# Tuning a minibinder against FliT

The surface this binder covers is a largely helical face of the flagellar protein FliT from Candidatus Caldatribacterium. It mixes leucines, valines and other nonpolar residues with charged and polar side chains. The binder, 73 residues long, meets it with its second and third helices and the loop between them.

Target sequence: MGREPLELLEELLKVTLEMHGEVLAGSLDRLPEYLTARQHLIDALGPLLQELGDADRSQALALLREIVEKDEEVRHWVEELLKRELTSLKEGQRTVQAMRAFRENLGGSASSRFIESEG

Starting binder: MSFEEALRRFREADDDDAEEFYIELLEAALDEIRSGPDASSPLANNSVLAAAIDAFKARRRLRRIRRRRRRRR

Every structure here is a model, and every gain, loss or tie is a computational estimate rather than a measurement. Each candidate makes one or more swaps in the binder and is compared with the current lead, the best design up to that point.

## p.Leu49Thr and p.Ala50Phe

In the binder's third helix, Leu49 rests on the target's Met19, Leu35, Val74 and Val78, while Ala50 grazes Leu35. What happens with threonine at 49 and phenylalanine at 50?

Prediction: The pair is predicted to destabilize the complex, and no reliable binding arrangement emerges. Small, polar threonine may suit this nonpolar patch poorly, or phenylalanine may crowd its edge.

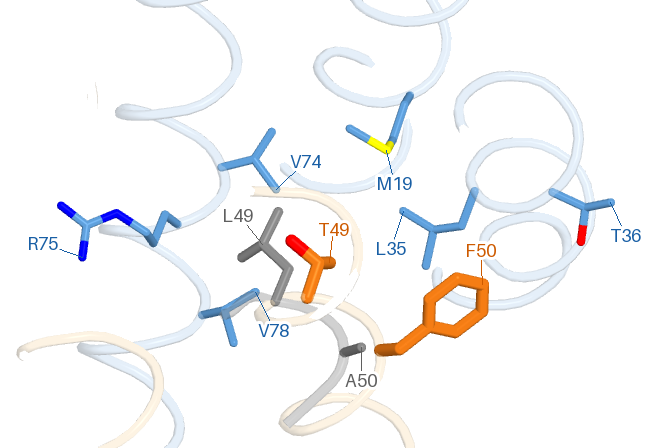
p.Leu49Thr and p.Ala50Phe near target Met19, Leu35, Val74 and Val78, with old side chains gray, new ones orange and target residues blue. These views use one predicted model apiece and draw its polar contacts as dashes; some don't hold up in repeat predictions, and the text doesn't count them.

## p.Leu43Ser and p.Asn46Gln

Binder Leu43 lies against target Ile42. Binder Asn46 contacts the target's Leu35 and Arg38, hydrogen bonding to the backbone of the former and to the latter. How do serine and glutamine compare?

Prediction: Predicted binding is stronger, and this candidate becomes the current lead. Gln46 keeps those hydrogen bonds, adds one to target Gln39 and reaches Ile42. Ser43 only brushes Ile42, which binder Pro42 now contacts. The longer amide plausibly helps, though the swaps are not tested separately.

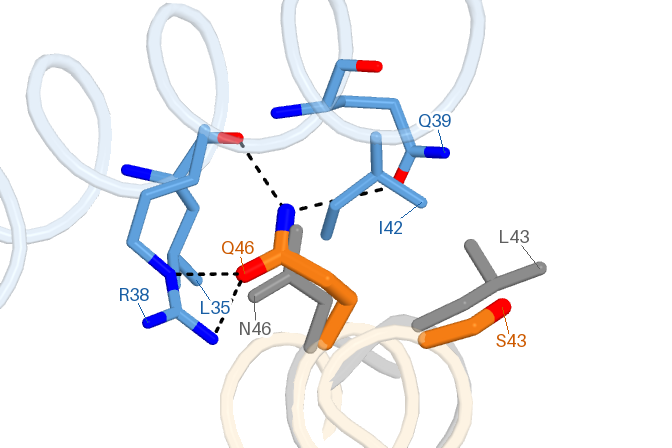
p.Asn46Gln and p.Leu43Ser with target Leu35, Arg38, Gln39 and Ile42.

## p.Leu26Ala

Leu26, in the binder's second helix, sits against target Glu85 and Leu86. What does alanine do here?

Prediction: This single swap is predicted to destabilize the complex severely. Ala26 hardly reaches Leu86, and binder Leu49 loses touch with target Val78. The leucine's nonpolar bulk probably fills space that a methyl group cannot.

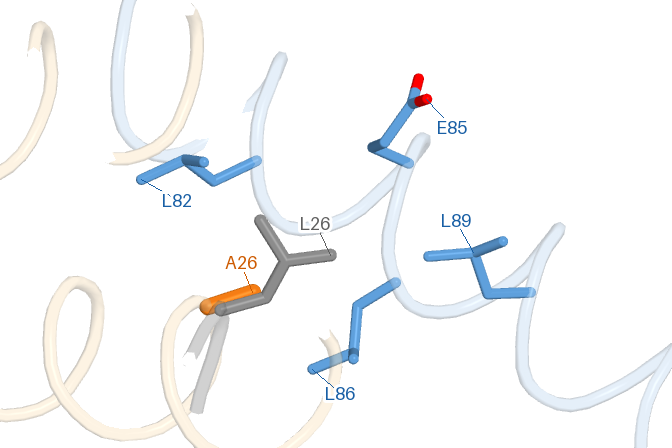
p.Leu26Ala with target Leu82, Glu85, Leu86 and Leu89.

## p.Glu27Gln and p.Phe56Ser

Binder Glu27 touches target Leu86 and forms a salt bridge with Lys90. Binder Phe56 covers the target's Leu28, Leu81 and Leu82. What follows from glutamine and serine in their places?

Prediction: Predicted binding is weaker. Gln27 stays on Leu86 but gives up the salt bridge, and Ser56 merely skims Leu28. Either loss could be responsible, and a new hydrogen bond from binder Tyr22 to target Glu85 does not compensate.

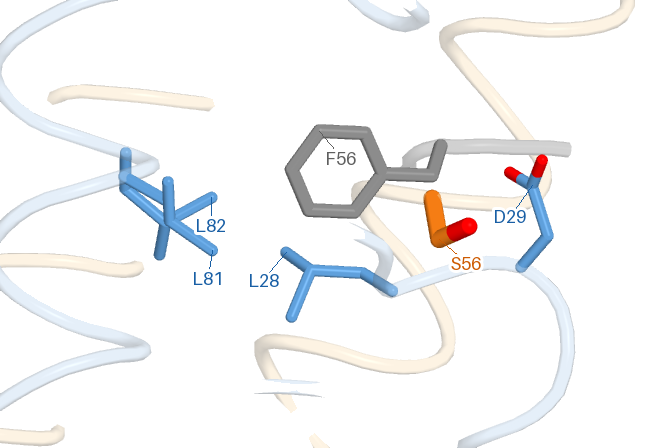
p.Phe56Ser with target Leu28, Leu81 and Leu82.

## p.Glu32Gln and p.Ala52Leu

Both binder residues make only glancing contact, Glu32 with target Arg75 and Ala52 with Val78 and Leu82. How does the complex respond to glutamine and leucine?

Prediction: These swaps are predicted to destabilize it. Leu52 does settle onto Val78 and Leu82, but binder Leu49 loses Val78, and Gln32 has no lasting partner. The larger residue may displace its neighbor, or removing a negative charge near Arg75 may carry a cost.

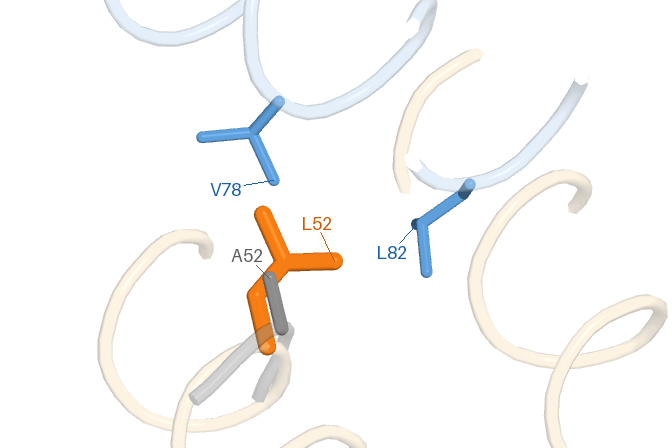
p.Ala52Leu with target Val78 and Leu82.

## p.Leu49Lys and p.Ala50Pro

In the current lead, Leu49 contacts target Leu35, Val74, Arg75 and Val78, and Ala50 lies at the edge of Leu35. What comes of lysine at 49 and proline at 50?

Prediction: Predicted binding is much weaker, with no trustworthy placement of the binder. Lysine would bring positive charge into a greasy patch beside Arg75, and proline tends to break helices. Either could be enough.

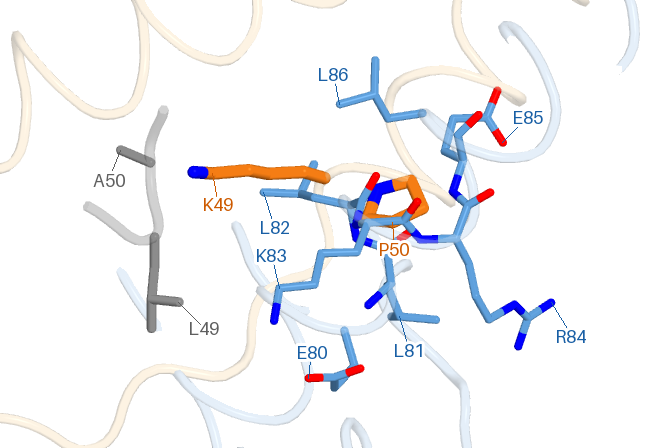
p.Leu49Lys and p.Ala50Pro, laid onto the earlier design's pose, with target residues Glu80 through Leu86.

## p.Gln46Tyr, p.Ile53Met and p.Phe56Tyr

Binder Gln46 hydrogen bonds to target Arg38, Gln39 and the Leu35 backbone. Binder Ile53 meets Leu31, Pro32 and Leu35, and Phe56 meets Leu28, Leu81 and Leu82. How do tyrosines at 46 and 56 fare with methionine at 53?

Prediction: Together they are predicted to destabilize the complex. Tyr46 touches target Leu35 without the hydrogen bonds, Met53 lets go of Leu35, and Tyr56 retains only Leu28. The lost polar network is a likely contributor, but all three positions shed contacts.

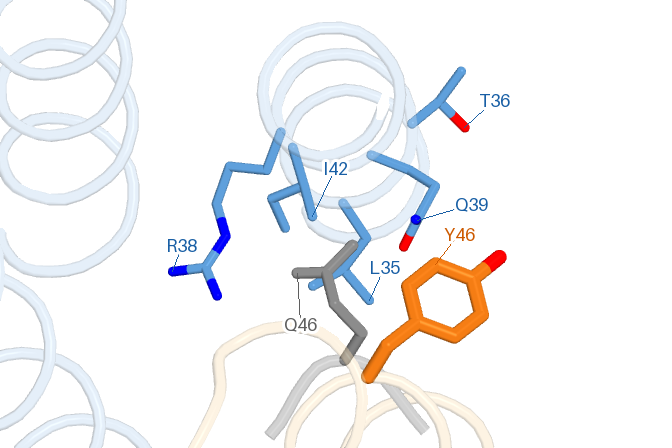
p.Gln46Tyr with target Leu35, Arg38, Gln39 and Ile42.

## p.Arg34His

Arg34, in the binder's second helix, pairs with target Glu79 but also lies near the like-charged Lys83. What changes with histidine?

Prediction: Predicted binding is essentially unchanged, and the current lead keeps Arg34. His34 rests on Glu79 and hydrogen bonds to it. Giving up the salt bridge may be offset by these contacts and by less repulsion from Lys83.

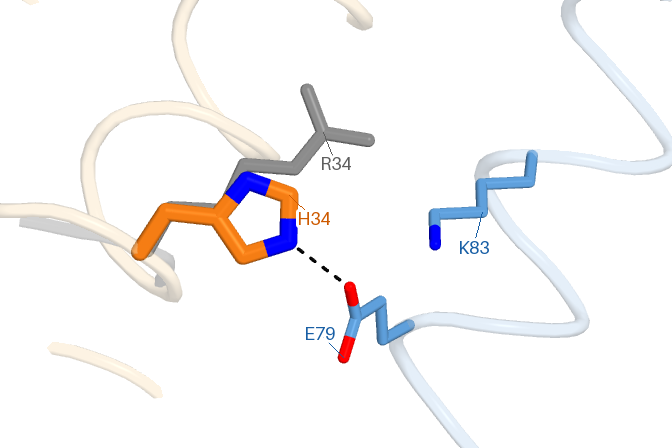
p.Arg34His with target Glu79 and Lys83.

## p.Ile23Tyr, p.Leu26Ser and p.Ala52Asp

Binder Ile23 lies on target Leu86, Leu89 and Gln93, Leu26 on Glu85 and Leu86, and Ala52 just beside Val78 and Leu82. What is the effect of tyrosine, serine and aspartate, respectively?

Prediction: The trio is predicted to destabilize the complex greatly, leaving the binder's position uncertain. Serine removes bulk at 26, as alanine does, which may suffice. Aspartate beside nonpolar residues and a ring at 23 could add to the damage.

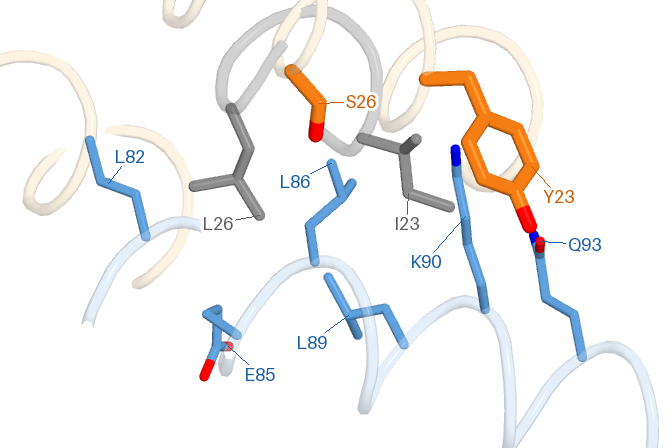
p.Ile23Tyr and p.Leu26Ser, laid onto the earlier design's pose, with target Glu85, Leu86, Leu89 and Gln93.

## p.Glu32Gln and p.Arg59Ile

Binder Glu32 is in faint contact with target Arg75, while binder Arg59 leans on Glu85 and forms a salt bridge with it. Where do glutamine and isoleucine leave the design?

Prediction: Predicted binding is far weaker. Gln32 finds no steady partner, and Ile59 touches Glu85 but cannot pair with its charge. Binder Arg63 takes up a salt bridge to Glu85, while Leu26 slips off it. The substitute bridge may be a poor replacement, although the swap at 32 could share the blame.

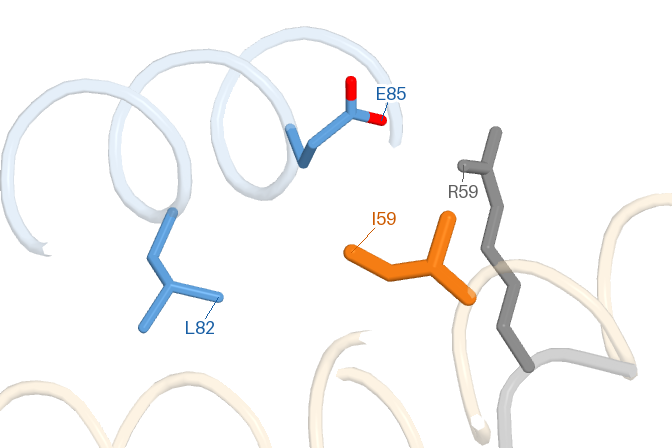
p.Arg59Ile with target Leu82 and Glu85.

## p.Leu49Phe and p.Ile53Val

Binder Leu49 sits among target Leu35, Val74, Arg75 and Val78, and Ile53 against Leu31, Pro32 and Leu35. What do phenylalanine and valine bring?

Prediction: The pair is predicted to stabilize the complex and is carried forward. Phe49 spans target Met19, Leu35, Asp71, Val74 and Arg75, while Val53 keeps Leu31 and Pro32. Binder Ala29 also meets target Leu82. The ring probably fills the patch more fully, perhaps with room provided by the smaller valine.

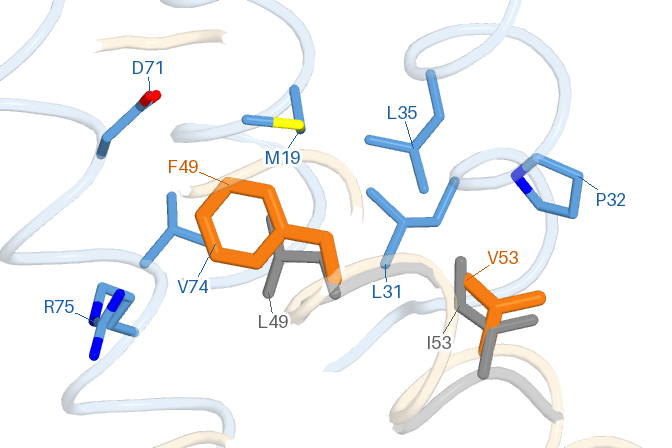
p.Leu49Phe and p.Ile53Val with target Met19, Leu31, Pro32, Leu35, Asp71, Val74 and Arg75.

## p.Ser41Thr, p.Asn45Tyr and p.Val48Ile

Ser41, in the binder's loop, grazes target Val68. In the following helix, Asn45 hydrogen bonds to target Asp71 and Arg75, and Val48 just reaches Arg75. How do threonine, tyrosine and isoleucine perform?

Prediction: Predicted binding is stronger, and all three swaps enter the current lead. Tyr45 lies across target Asp71, Glu72 and Arg75 and hydrogen bonds to Glu72. Ile48 rests on Arg75, while Thr41 remains marginal. Broader cover of these charged side chains may outweigh the lost asparagine bonds and a few contacts shed elsewhere.

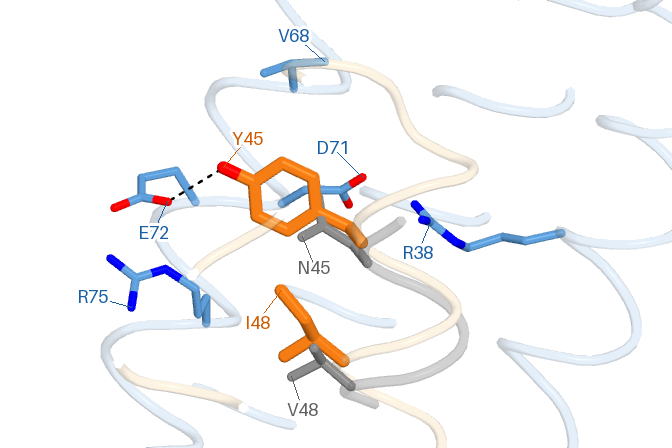
p.Asn45Tyr and p.Val48Ile with target Asp71, Glu72 and Arg75.

## p.Pro42Leu, p.Ser43Leu and p.Tyr45Arg

Binder Pro42 nestles among the target's Leu12, Ile42, Leu64, Ile67 and Val68, its backbone hydrogen bonding to Arg38. Ser43 skims target Ile42, and Tyr45 covers Asp71, Glu72 and Arg75. What results from leucines at 42 and 43 with arginine at 45?

Prediction: A large destabilization of the complex is predicted. Leu42 retains only target Ile67, and Leu43 scarcely meets Gln39. Arg45 gains a salt bridge to Glu72 but sits near the positive Arg75. Losing proline's compact fit and this repulsion are both plausible causes.

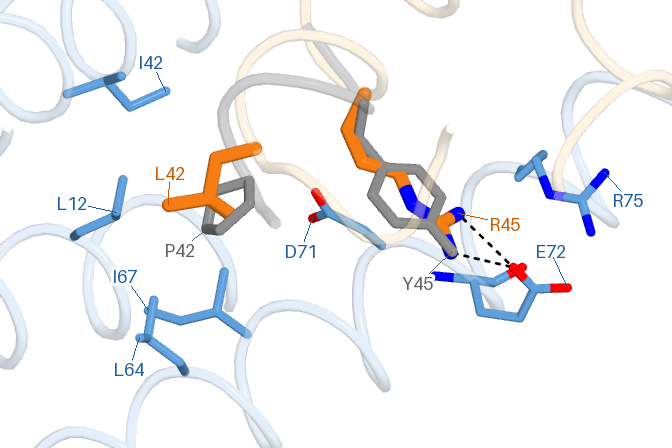
p.Pro42Leu and p.Tyr45Arg with target Leu12, Ile42, Leu64, Ile67, Glu72 and Arg75.

## p.Pro42Ser, p.Gln46Glu and p.Arg59Met

Binder Pro42 occupies the nonpolar cluster around target Ile67, Gln46 bonds to Leu35, Arg38 and Gln39, and Arg59 pairs with Glu85. What happens with serine, glutamate and methionine?

Prediction: Predicted binding is much weaker, and the model offers no dependable arrangement. Serine has little nonpolar surface, glutamate cannot donate a hydrogen bond as the amide does, and methionine has no charge. Any of these might contribute.

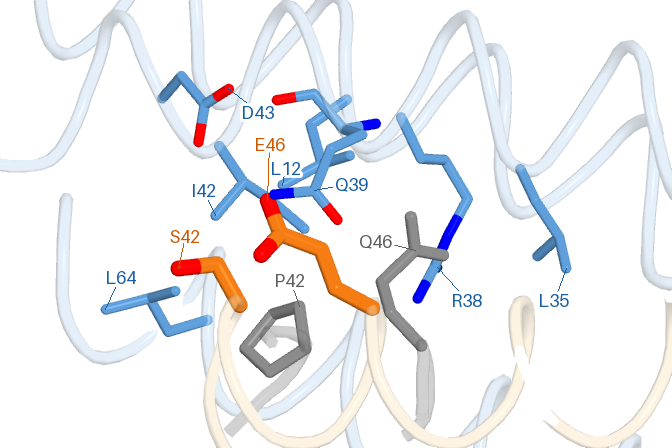
p.Pro42Ser and p.Gln46Glu, laid onto the earlier design's pose, with target Leu12, Leu35, Arg38, Gln39 and Ile42.

## p.Ile23Leu and p.Gln46Trp

Binder Ile23 contacts target Leu86, Leu89 and Gln93, and Gln46 holds its hydrogen bonds around Arg38. How do leucine and tryptophan fare?

Prediction: They are predicted to destabilize the complex sharply, and how the binder would sit is unclear. Tryptophan is the likelier culprit, being bulky and unable to reproduce the amide's bonds, but the milder swap at 23 cannot be excluded.

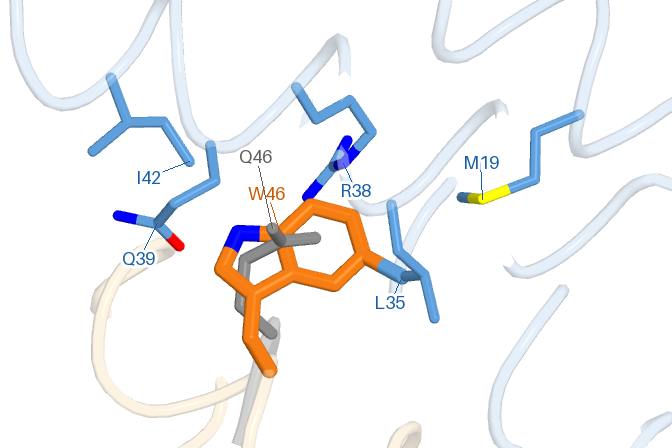
p.Gln46Trp with target Leu35, Arg38, Gln39 and Ile42.

## p.Arg34Met, p.Tyr45Leu and p.Arg60Ile

Binder Arg34 pairs with target Glu79, Tyr45 covers Asp71 and Arg75 while bonding to Glu72, and Arg60 has no steady target partner. What do methionine, leucine and isoleucine do?

Prediction: Predicted binding is far weaker. Met34 only brushes target Glu79 and Lys83, Leu45 loses Glu72, and Ile60 stays uninvolved. Binder Pro42 also loses target Leu12, Val68 and its bond to Arg38. Removing polar partners for the glutamates may loosen the surrounding fit.

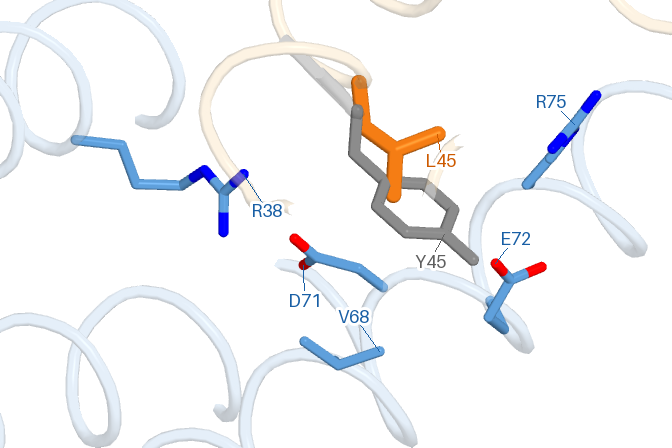
p.Tyr45Leu with target Asp71, Glu72 and Arg75.

## p.Arg69Leu

Arg69, near the end of the binder's third helix, makes no lasting contact with the target. What does leucine change?

Prediction: The swap is predicted to stabilize the complex and is kept. Leu69 has no steady target contact either, so the contacts do not explain the gain. Less charge repulsion within the arginine-rich tail is one possibility.

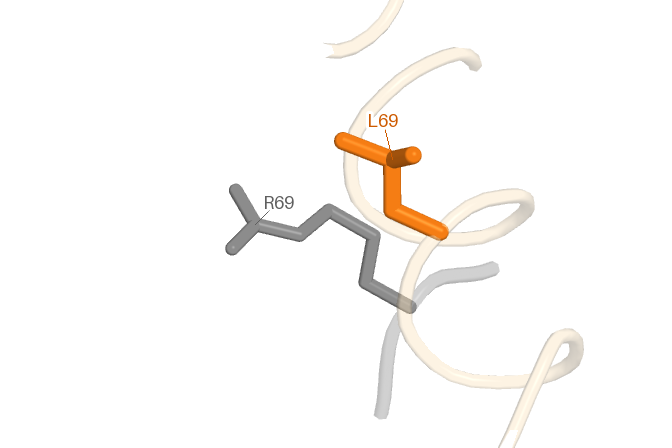
p.Arg69Leu, with no target residue close enough to be drawn.

## The resulting design

The best design overall carries p.Ser41Thr, p.Leu43Ser, p.Asn45Tyr, p.Asn46Gln, p.Val48Ile, p.Leu49Phe, p.Ile53Val and p.Arg69Leu. Its predicted binding is far stronger than that of the starting binder, and its interface is modelled with confidence.

Final binder: MSFEEALRRFREADDDDAEEFYIELLEAALDEIRSGPDASTPSAYQSIFAAAVDAFKARRRLRRIRRRLRRRR

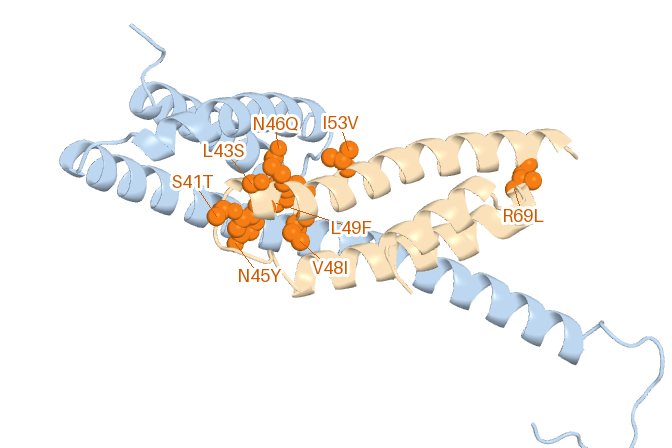
The whole final complex, with the target pale blue, the binder pale orange and side chains that differ from the start as orange spheres.

## What FliT wants from a binder

The predictions favor well-fitted nonpolar side chains on the target's nonpolar patches. The clearest case is binder Leu26 against target Leu86, flanked by Ile23 and Leu30. They also favor compact Pro42 in the cluster around target Ile67, Phe49 over Met19, Leu35 and Val74, Val53 by Leu31 and Pro32, and Phe56 on Leu28.

At the polar sites, the predictions favor the amide of binder Gln46 by target Arg38 and Gln39, and Tyr45 with Ile48 over the stretch from Asp71 to Arg75. The favored salt bridges join binder Arg59 to target Glu85 and binder Glu27 to Lys90. Target Glu79 accepts arginine or histidine at binder position 34 about equally.

The predictions argue against shrinking binder position 26, making 49 or 56 small and polar, putting charge at 49 or proline at 50, and enlarging 52. They also disfavor replacing Pro42 or Tyr45, placing rings or an acid at 46, and removing the charge at 59. Apart from the result at 26, these cautions come from combined swaps, so each position's own share remains an inference.